The binder covers a largely helical surface of urease accessory protein UreF from Steroidobacteraceae, where nonpolar and aromatic side chains lie among charged ones, many of them glutamates. It is a 67-residue minibinder that meets this surface with its first, third and fourth helices.

Target sequence: MKDEPFALEWIAGVARCAIGTLDLPVLLRLHRAARLGDDDGLQRWGRFLLAARETEELRAEDRHMGSALARILRELGARLPSRNHPGYAEMFAVACVHWNIGEDEVLQAYAWAWAENQVLAAVKLVPLGQSAGQRMLHALVPLLEEIAVQAFDIDDEGIGACAVMQGLASARHETQYTRLFRS

Starting binder: RRILDELKDYSESPEVVEVIDDIQSVSSDEDLIKALQSFRERLKELSGNGVFVIYFLSIFAKILSKQ

In silico complex, binder last:
């Protein structure tokens, strides 16, 4: 089995059905709440996304990322909601409002940072070469743009529906890559 | 224009690679403060392009989350 095409297919699948149908539509709502000063909305959608992480390990990672970003934002003088244990997407949205970033840019930046981390992990852990990583990121750009656009069309009741379906499909693939992409 | 293409090109620039290398050396709270202070000066140059600031913050957060 060729490792590069398989890793790319795995990352793309997660992007379409988890990132695109869960993270991005929730992030859009987090950004809107942060822009309006709607602390209740931030808390509600932040808790929603955290609870949607399927395992305690994934929830802990989300909280660690959120806490790290909160520390950075405090050091840089950003105003934060006064609440414990914020998630990563919530703090990402707060940061984007602080630097006056629009909704479409917020989603694309989040998706890019996610994809880059996944490709970097594949390069280190499969392993793959640096050229393979560059090819994978290049190939992912149109997909990341597509899911960022499509997130605007997902209503509250549709958030996470494909992520459940992707989780079932990923469980059949995950045995090959689960340990490789957890870092 | 496509923000993702800008982010991809920016992520490959020598100046970004240097900053990432500096951030990846962070192993303590004291090193974090030094990295943020050094990064703050670069942030002044980037503040007119918030997307690049957010990109750097995401990298910084990922590195720190593993400590």
């Amino acid at each position: 089995m060729k490792d590069e095409p398989f890793a790319l297919e795995w990352i793309a699948g997660v992007a379409r059905c988890a990132i695109g149908t869960l993270d991005l539509p929730v992030l859009l709502r987090l950004h809107r709440a942060a822009r309006l000063g709607d602390d209740d909305g931030l808390q509600r959608w932040g808790r929603f996304l955290l609870a949607a992480r399927e395992t305690e390990e994934l929830r802990a990672e989300d909280r660690h990322m959120g806490s790290a970003l909160a520390r950075i934002l405090r050091e840089l003088g950003a105003r934060l909601p006064s609440r414990n244990h914020p998630g990563y997407a919530e703090m990402f949205a707060v940061a984007c409002v602080h630097w006056n970033i629009g909704e479409d840019e917020v989603l694309q930046a989040y998706a890019w940072a996610w994809a880059e981390n996944q490709v970097l992990a594949a390069v280190k852990l499969v392993p793959l070469g640096q050229s393979a990583g560059q090819r994978m990121l290049h190939a992912l750009v149109p997909l990341l743009e597509e899911i960022a656009v499509q997130a605007f069309d997902i209503d509250d009741e549709g958030i996470g529906a494909c992520a459940v379906m992707q989780g079932l499909a990923s469980a059949r693939h995950e045995t090959q890559y689960t340990r490789l992409f957890r870092s | 224009r496509r923000i993702l293409d800008e982010l991809k090109d920016y992520s490959e620039s020598p100046e970004v690679v240097e900053v990432i290398d500096d951030i990846q050396s962070v192993s303590s709270d004291e090193d974090l403060i030094k990295a943020l202070q050094s990064f703050r000066e670069r942030l002044k140059e980037l503040s007119g392009n918030g997307v690049f600031v957010i990109y750097f913050l995401s990298i910084f957060a990922k590195i720190l989350s593993k400590q």

Every structure and binding effect described here is computed, not measured. Each mutant is made from the running best, initially the starting binder, and compared with it.

## Mutant 1: Asp29

What happens with isoleucine in place of Asp29, in the binder's third helix?

Prediction: Affinity decreases sharply. Asp29 forms a salt bridge with the target's Arg71, whereas isoleucine only rests against Arg71 and Ile72. The binder's Arg40 also loses its hydrogen bond to the backbone of target Glu75. Nonpolar contact seems a poor substitute for these polar links.

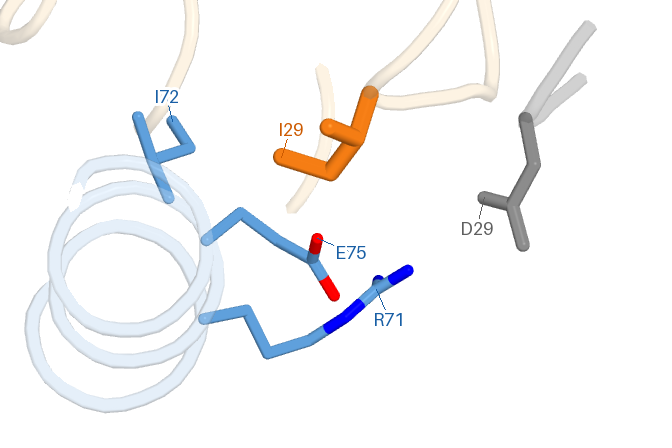
Isoleucine (orange) in place of Asp29 (gray, overlaid from the old binder), with target Arg71, Ile72 and Glu75 in blue. The close-ups each come from a single predicted structure, whose polar contacts are dashed; the description keeps to bonds found in a majority of the models.

## Mutant 2: Leu7

How does the first helix take glutamate in place of Leu7?

Prediction: The mutant binds much worse. Leucine lies against the target's Ala109 and Trp112, and glutamate keeps only Trp112. A charge is probably costly to bury on this nonpolar patch.

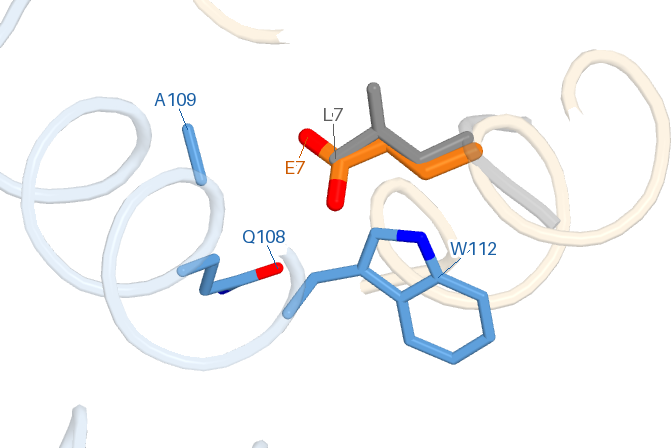
Glutamate in place of Leu7, with target Gln108, Ala109 and Trp112.

## Mutant 3: Ser11

And leucine in place of Ser11, one turn along?

Prediction: Affinity falls steeply. Serine only grazes the target's Trp112 and Glu116. Leucine settles against Trp112, but the binder's Leu7 loses target Ala109, suggesting that the added bulk unseats its neighbor.

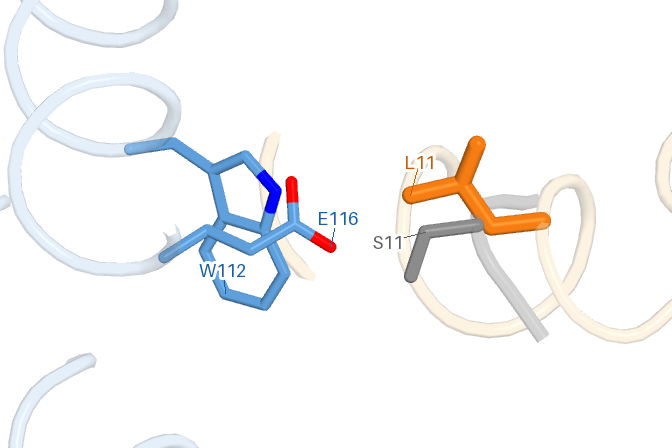
Leucine in place of Ser11, beside target Trp112 and Glu116.

## Mutant 4: Phe60 and Lys66

What follows from tyrosine in place of Phe60 and arginine in place of Lys66, both in the fourth helix?

Prediction: The pair binds worse. Tyrosine keeps phenylalanine's contact with target Ile72, while arginine loses lysine's faint touch on target Ser183. The binder's Leu57 gains target Ile72, and its Ala61 loses target Ala68. These small shifts do not single out either replacement.

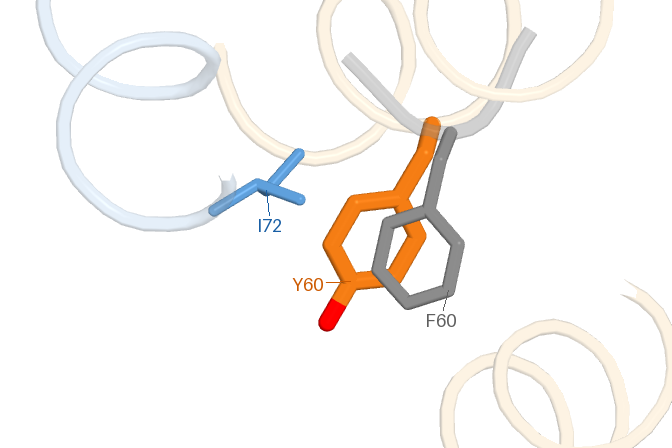
Tyrosine in place of Phe60, with target Ile72.

## Mutant 5: Val51 and Ile54

What about alanine in place of both Val51 and Ile54, early in the fourth helix?

Prediction: Affinity increases, and this mutant becomes the running best. Position 51 still touches target Glu105. Ile54 contacts the target's Phe92, Ala95, Cys96 and Trp99, but alanine reaches only Phe92. Elsewhere, binder Leu32, Leu43 and Val53 gain target Arg71, Trp99 and Ile101 respectively, while binder Leu57 and Ala61 lose target Leu76 and Ala68. Smaller side chains may let the helix sit more comfortably, though neither replacement can be credited alone.

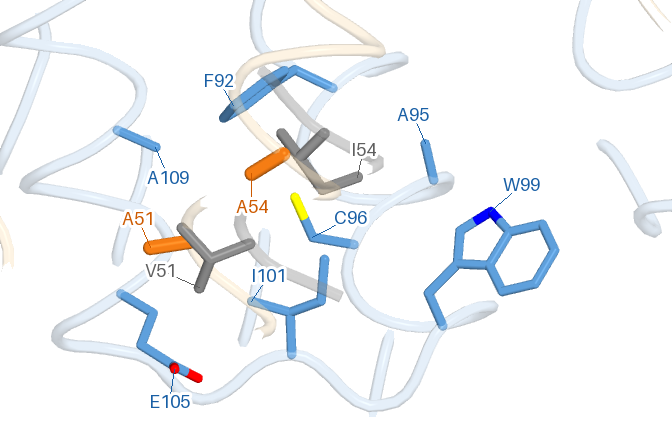
Alanines in place of Val51 and Ile54, with target residues including Phe92, Trp99 and Glu105.

## Mutant 6: Leu36

With both alanines carried forward, what does aspartate in place of Leu36 do to the third helix's contacts?

Prediction: Binding is far weaker. Leucine lies across the target's Ile72, Glu75 and Leu76. Aspartate gives up that packing and puts a negative charge near Glu75, which probably repels it.

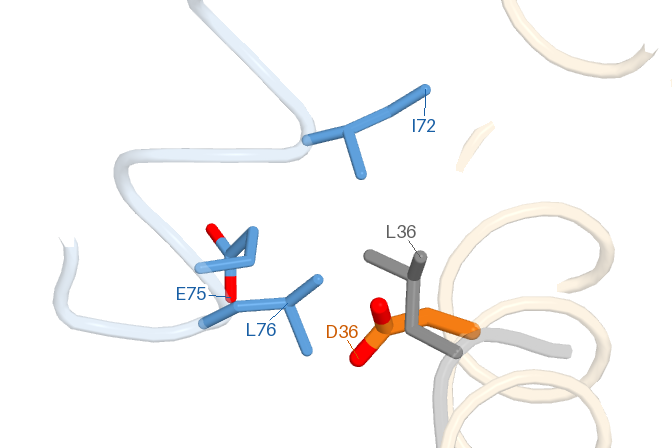
Aspartate in place of Leu36, with target Ile72, Glu75 and Leu76.

## Mutant 7: Leu57

How does asparagine in place of Leu57 fare, midway along the fourth helix?

Prediction: Affinity drops greatly. Leucine touches target Leu69 in the running best, but the mutant cannot be placed reliably, so its contacts are unknown. A polar amide plausibly suits these oily surroundings poorly.

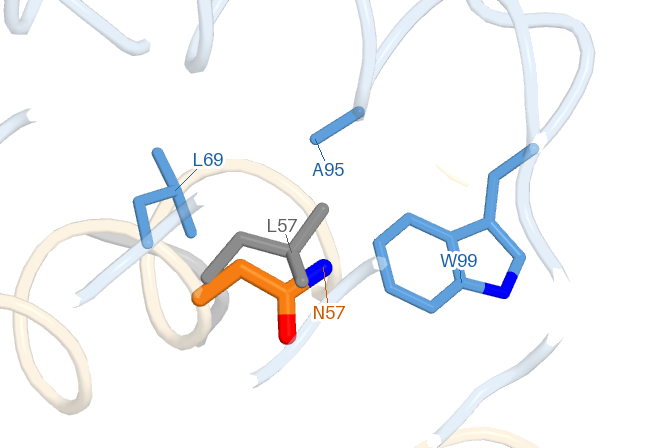
Asparagine in place of Leu57, with target Leu69, Ala95 and Trp99.

## Mutant 8: Leu4 and Ser65

What comes of glutamate in place of Leu4 and alanine in place of Ser65, near opposite ends of the binder?

Prediction: This mutant binds far worse, and its position on the target is uncertain. Leu4 normally nestles among the target's Gln108, Trp112, Val141, Leu144 and Glu145, while Ser65 meets target His64 and Met65. A charge in that largely nonpolar pocket is the likelier culprit, but the two effects are not separated.

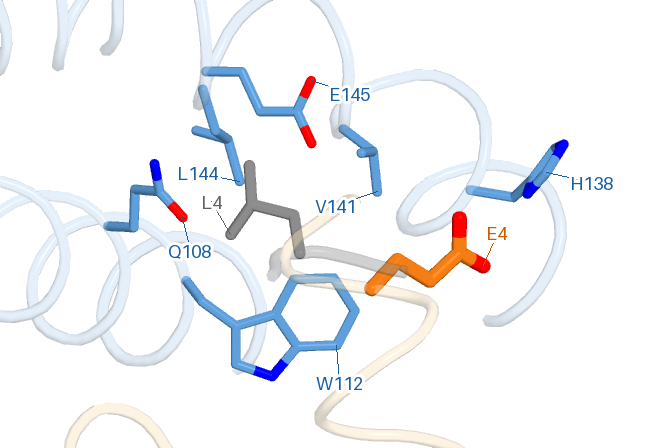
Glutamate in place of Leu4, with target residues including Trp112, Val141, Leu144 and Glu145.

## Mutant 9: Asn49

What does arginine in place of Asn49 do, in the loop before the fourth helix?

Prediction: Affinity is essentially unchanged, and the running best stays. Both side chains only brush target Glu105, although the backbone of binder Ala51 gains a hydrogen bond to it. An opposite charge nearby does not guarantee a salt bridge.

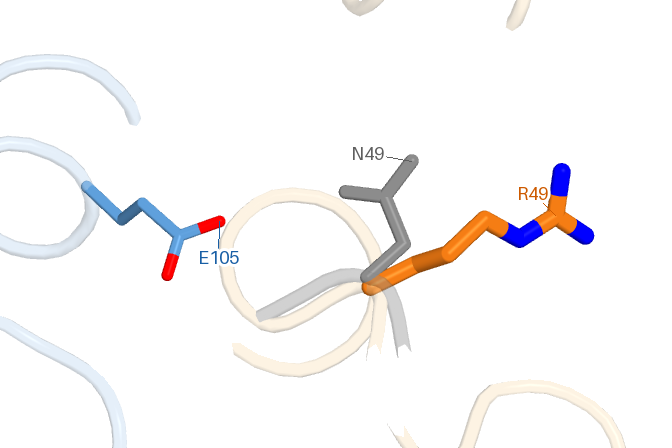
Arginine in place of Asn49, near target Glu105.

## Mutant 10: Ser11 and Ala54

What if leucine stands in place of Ser11 and methionine in place of Ala54?

Prediction: Affinity decreases greatly. In this running best, Ser11 touches target Trp112 and hydrogen-bonds to Glu116; leucine loses the bond and scarcely reaches the ring. Methionine extends beyond the target's Phe92 to Ala95, Cys96, Ile101 and Ala109, yet binder Leu7, Ala51 and Leu57 all lose contacts. Crowding is possible, but leucine at 11 was already unfavorable alone, so methionine's share is unclear.

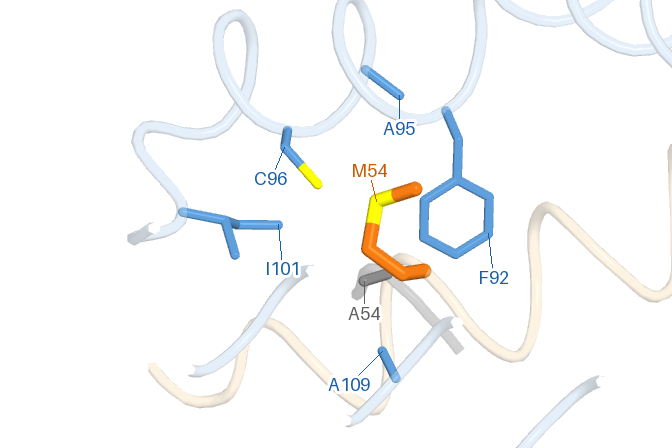
Methionine in place of Ala54, with target Phe92, Ala95, Cys96, Ile101 and Ala109.

## Mutant 11: Arg40

How does the third helix respond to valine in place of Arg40?

Prediction: The mutant binds about as well, and is not kept. Arginine hydrogen-bonds to the backbone of target Glu75 and touches Leu76; valine meets Trp99 instead. Binder Ile33 gains the target's Ile72, Glu75 and Leu76, while binder Leu32, Leu36 and Leu43 lose contacts. The gains and losses appear to balance.

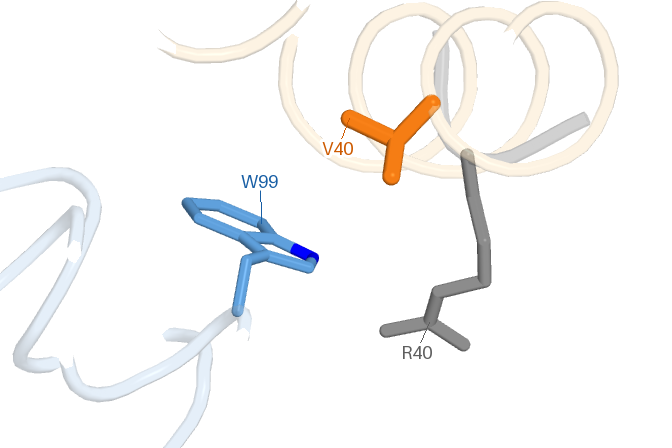
Valine in place of Arg40 (overlaid from the old binder), with target Trp99.

## Mutant 12: Arg1

What about lysine in place of Arg1, at the binder's tip?

Prediction: Affinity holds roughly level, so arginine stays. Neither residue has a lasting contact with the target, and the charge is preserved. Binder Leu64 gains target Ala68 without evident benefit.

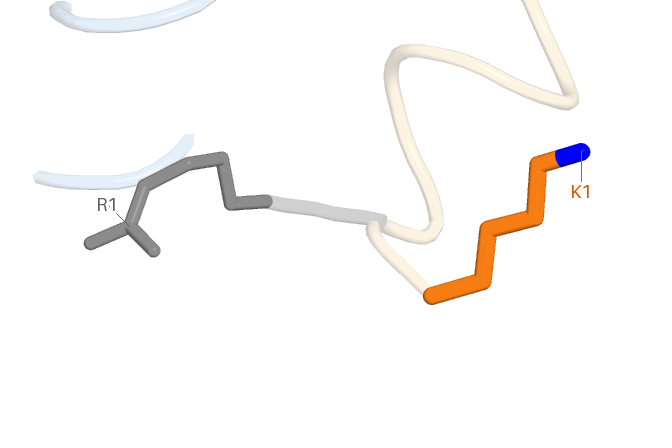
Lysine in place of Arg1 (overlaid from the old binder), with no target residue close enough to draw.

## Mutant 13: Leu4 and Leu32

What results from histidine in place of Leu4 and glutamate in place of Leu32?

Prediction: Binding becomes much weaker. Histidine hydrogen-bonds to the backbone of target Gln108 and Glu145 but loses leucine's contact with Trp112, and binder Leu7 loses target Ala109. In the third helix, Glu32 forms a salt bridge with target Arg71, which leucine merely touched, while binder Asp29 loses its own. One bridge thus replaces another, and the new hydrogen bonds may not repay the lost packing. Either replacement could be responsible.

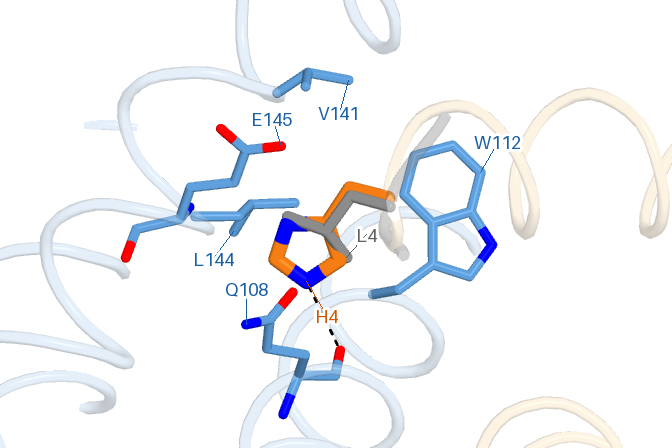
Histidine in place of Leu4, with target Gln108, Trp112, Val141, Leu144 and Glu145.

## Mutant 14: Ala54

What is the effect of glutamate in place of Ala54?

Prediction: Affinity declines steeply. Alanine touches target Phe92, while the mutant has no dependable modelled placement. Glutamate would presumably force both bulk and an unpaired charge into a nonpolar recess.

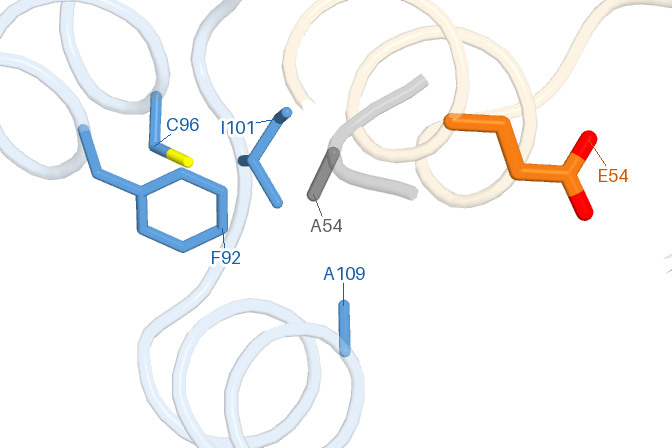
Glutamate in place of Ala54, overlaid on the earlier design's pose, with target Phe92, Cys96, Ile101 and Ala109.

## Mutant 15: Ala61

And serine in place of Ala61, further along the fourth helix?

Prediction: The mutant binds far worse. Alanine's methyl group sits against target Leu69; with serine, the complex cannot be modelled with confidence. The added hydroxyl may be buried without a hydrogen-bond partner, and serine also favors helices less.

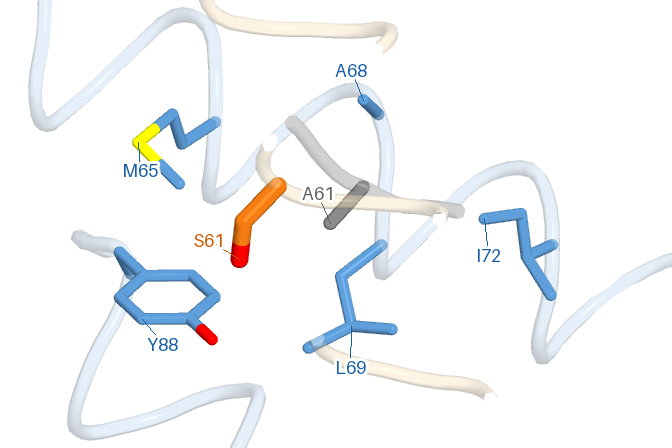
Serine in place of Ala61, overlaid on the earlier design's pose, with target residues including Met65, Leu69 and Tyr88.

## Mutant 16: Ile3 and Leu7

How does tyrosine in place of both Ile3 and Leu7 affect the first helix?

Prediction: Affinity suffers a large decrease. Tyr3 keeps the target's Glu105 and Gln108, adding Asp104 and a backbone hydrogen bond to Gln108. Tyr7 keeps target Ala109 and Trp112, adding Gln108 and a hydrogen bond to the Glu105 backbone. However, binder Leu32, Leu36 and Leu43 lose contacts, though Ile33 gains target Glu75. The two rings together may shift the binder enough to loosen its third helix.

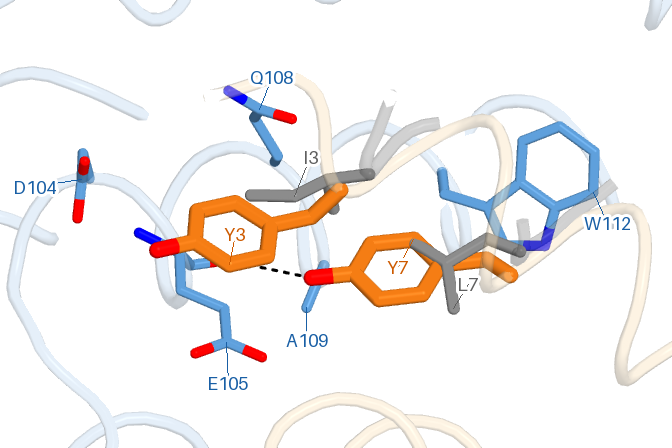
Tyrosines in place of Ile3 and Leu7, with target Asp104, Glu105, Gln108, Ala109 and Trp112.

## Mutant 17: Lys66

What happens with glutamate in place of Lys66, at the end of the fourth helix?

Prediction: This mutant binds better and becomes the running best. Neither side chain touches the target consistently, although binder Ile3 gains target Asp104 and binder Leu64 gains target Ala68. The contacts do not readily explain the gain; longer-range charge effects are one possibility.

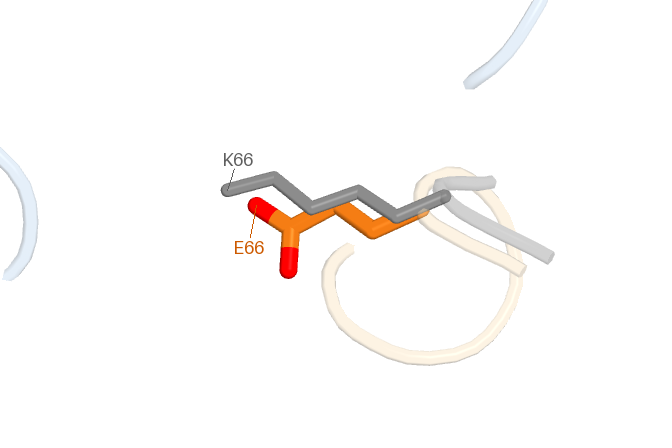
Glutamate in place of Lys66, with no target residue close enough to draw.

## Mutant 18: Lys62

With Glu66 carried forward, what does arginine in place of Lys62 do in the same helix?

Prediction: Affinity stays about the same, and lysine is retained. Both residues form a salt bridge with target Glu61 and lie against Met65 and Asn117. Arginine also reaches target Tyr177, but either long, positive side chain seems to serve.

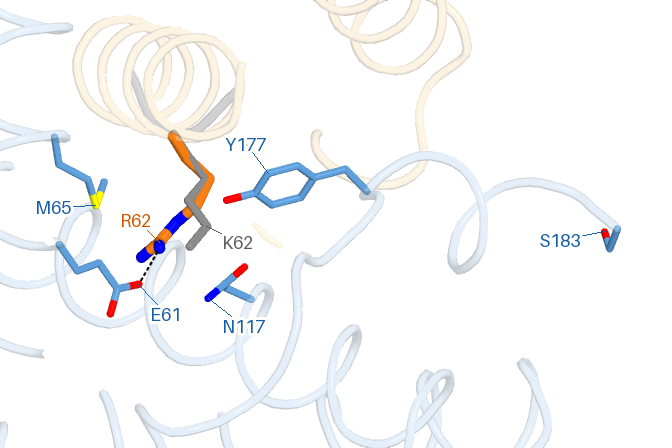
Arginine in place of Lys62, with target residues including Glu61, Met65, Asn117 and Tyr177.

## What the predictions favor

The overall best is mutant 17, with alanines in place of Val51 and Ile54 and glutamate in place of Lys66. Its interface is modelled with confidence, and it is predicted to bind far better than the starting binder.

Final binder: RRILDELKDYSESPEVVEVIDDIQSVSSDEDLIKALQSFRERLKELSGNGAFVAYFLSIFAKILSEQ

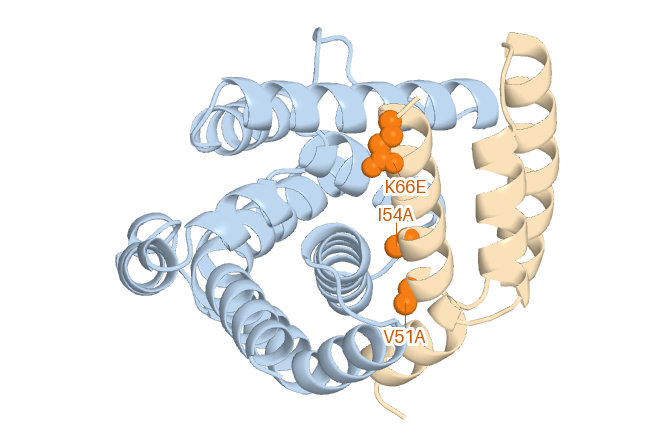
The final complex, with the target pale blue, the binder pale orange and the side chains that differ from the start as orange spheres.

The predictions favor medium-sized nonpolar side chains at the main contacts: binder Leu4 and Leu7 around target Trp112, Leu36 against target Ile72, and Leu57 against target Leu69 and Trp99. Small residues suit the closer approaches, with alanines at 51 and 54 as a pair, alanine at 61 and serine at 11.

Among the binder's charges, the predictions favor Asp29, which can pair with target Arg71, lysine or arginine at 62 opposite target Glu61, and glutamate over lysine at 66. Positions 1, 40 and 49 tolerate the alternatives tried. Binder Tyr55 contacts target Trp112 and hydrogen-bonds to Glu116 in both the starting and final designs, but its importance is untested.

The predictions argue against charged or polar groups on the nonpolar patches, an acid at 36 beside target Glu75, and bulk at 11 or at 3 and 7 together. Extra contacts at one position do not ensure better predicted binding, particularly when other contacts are lost.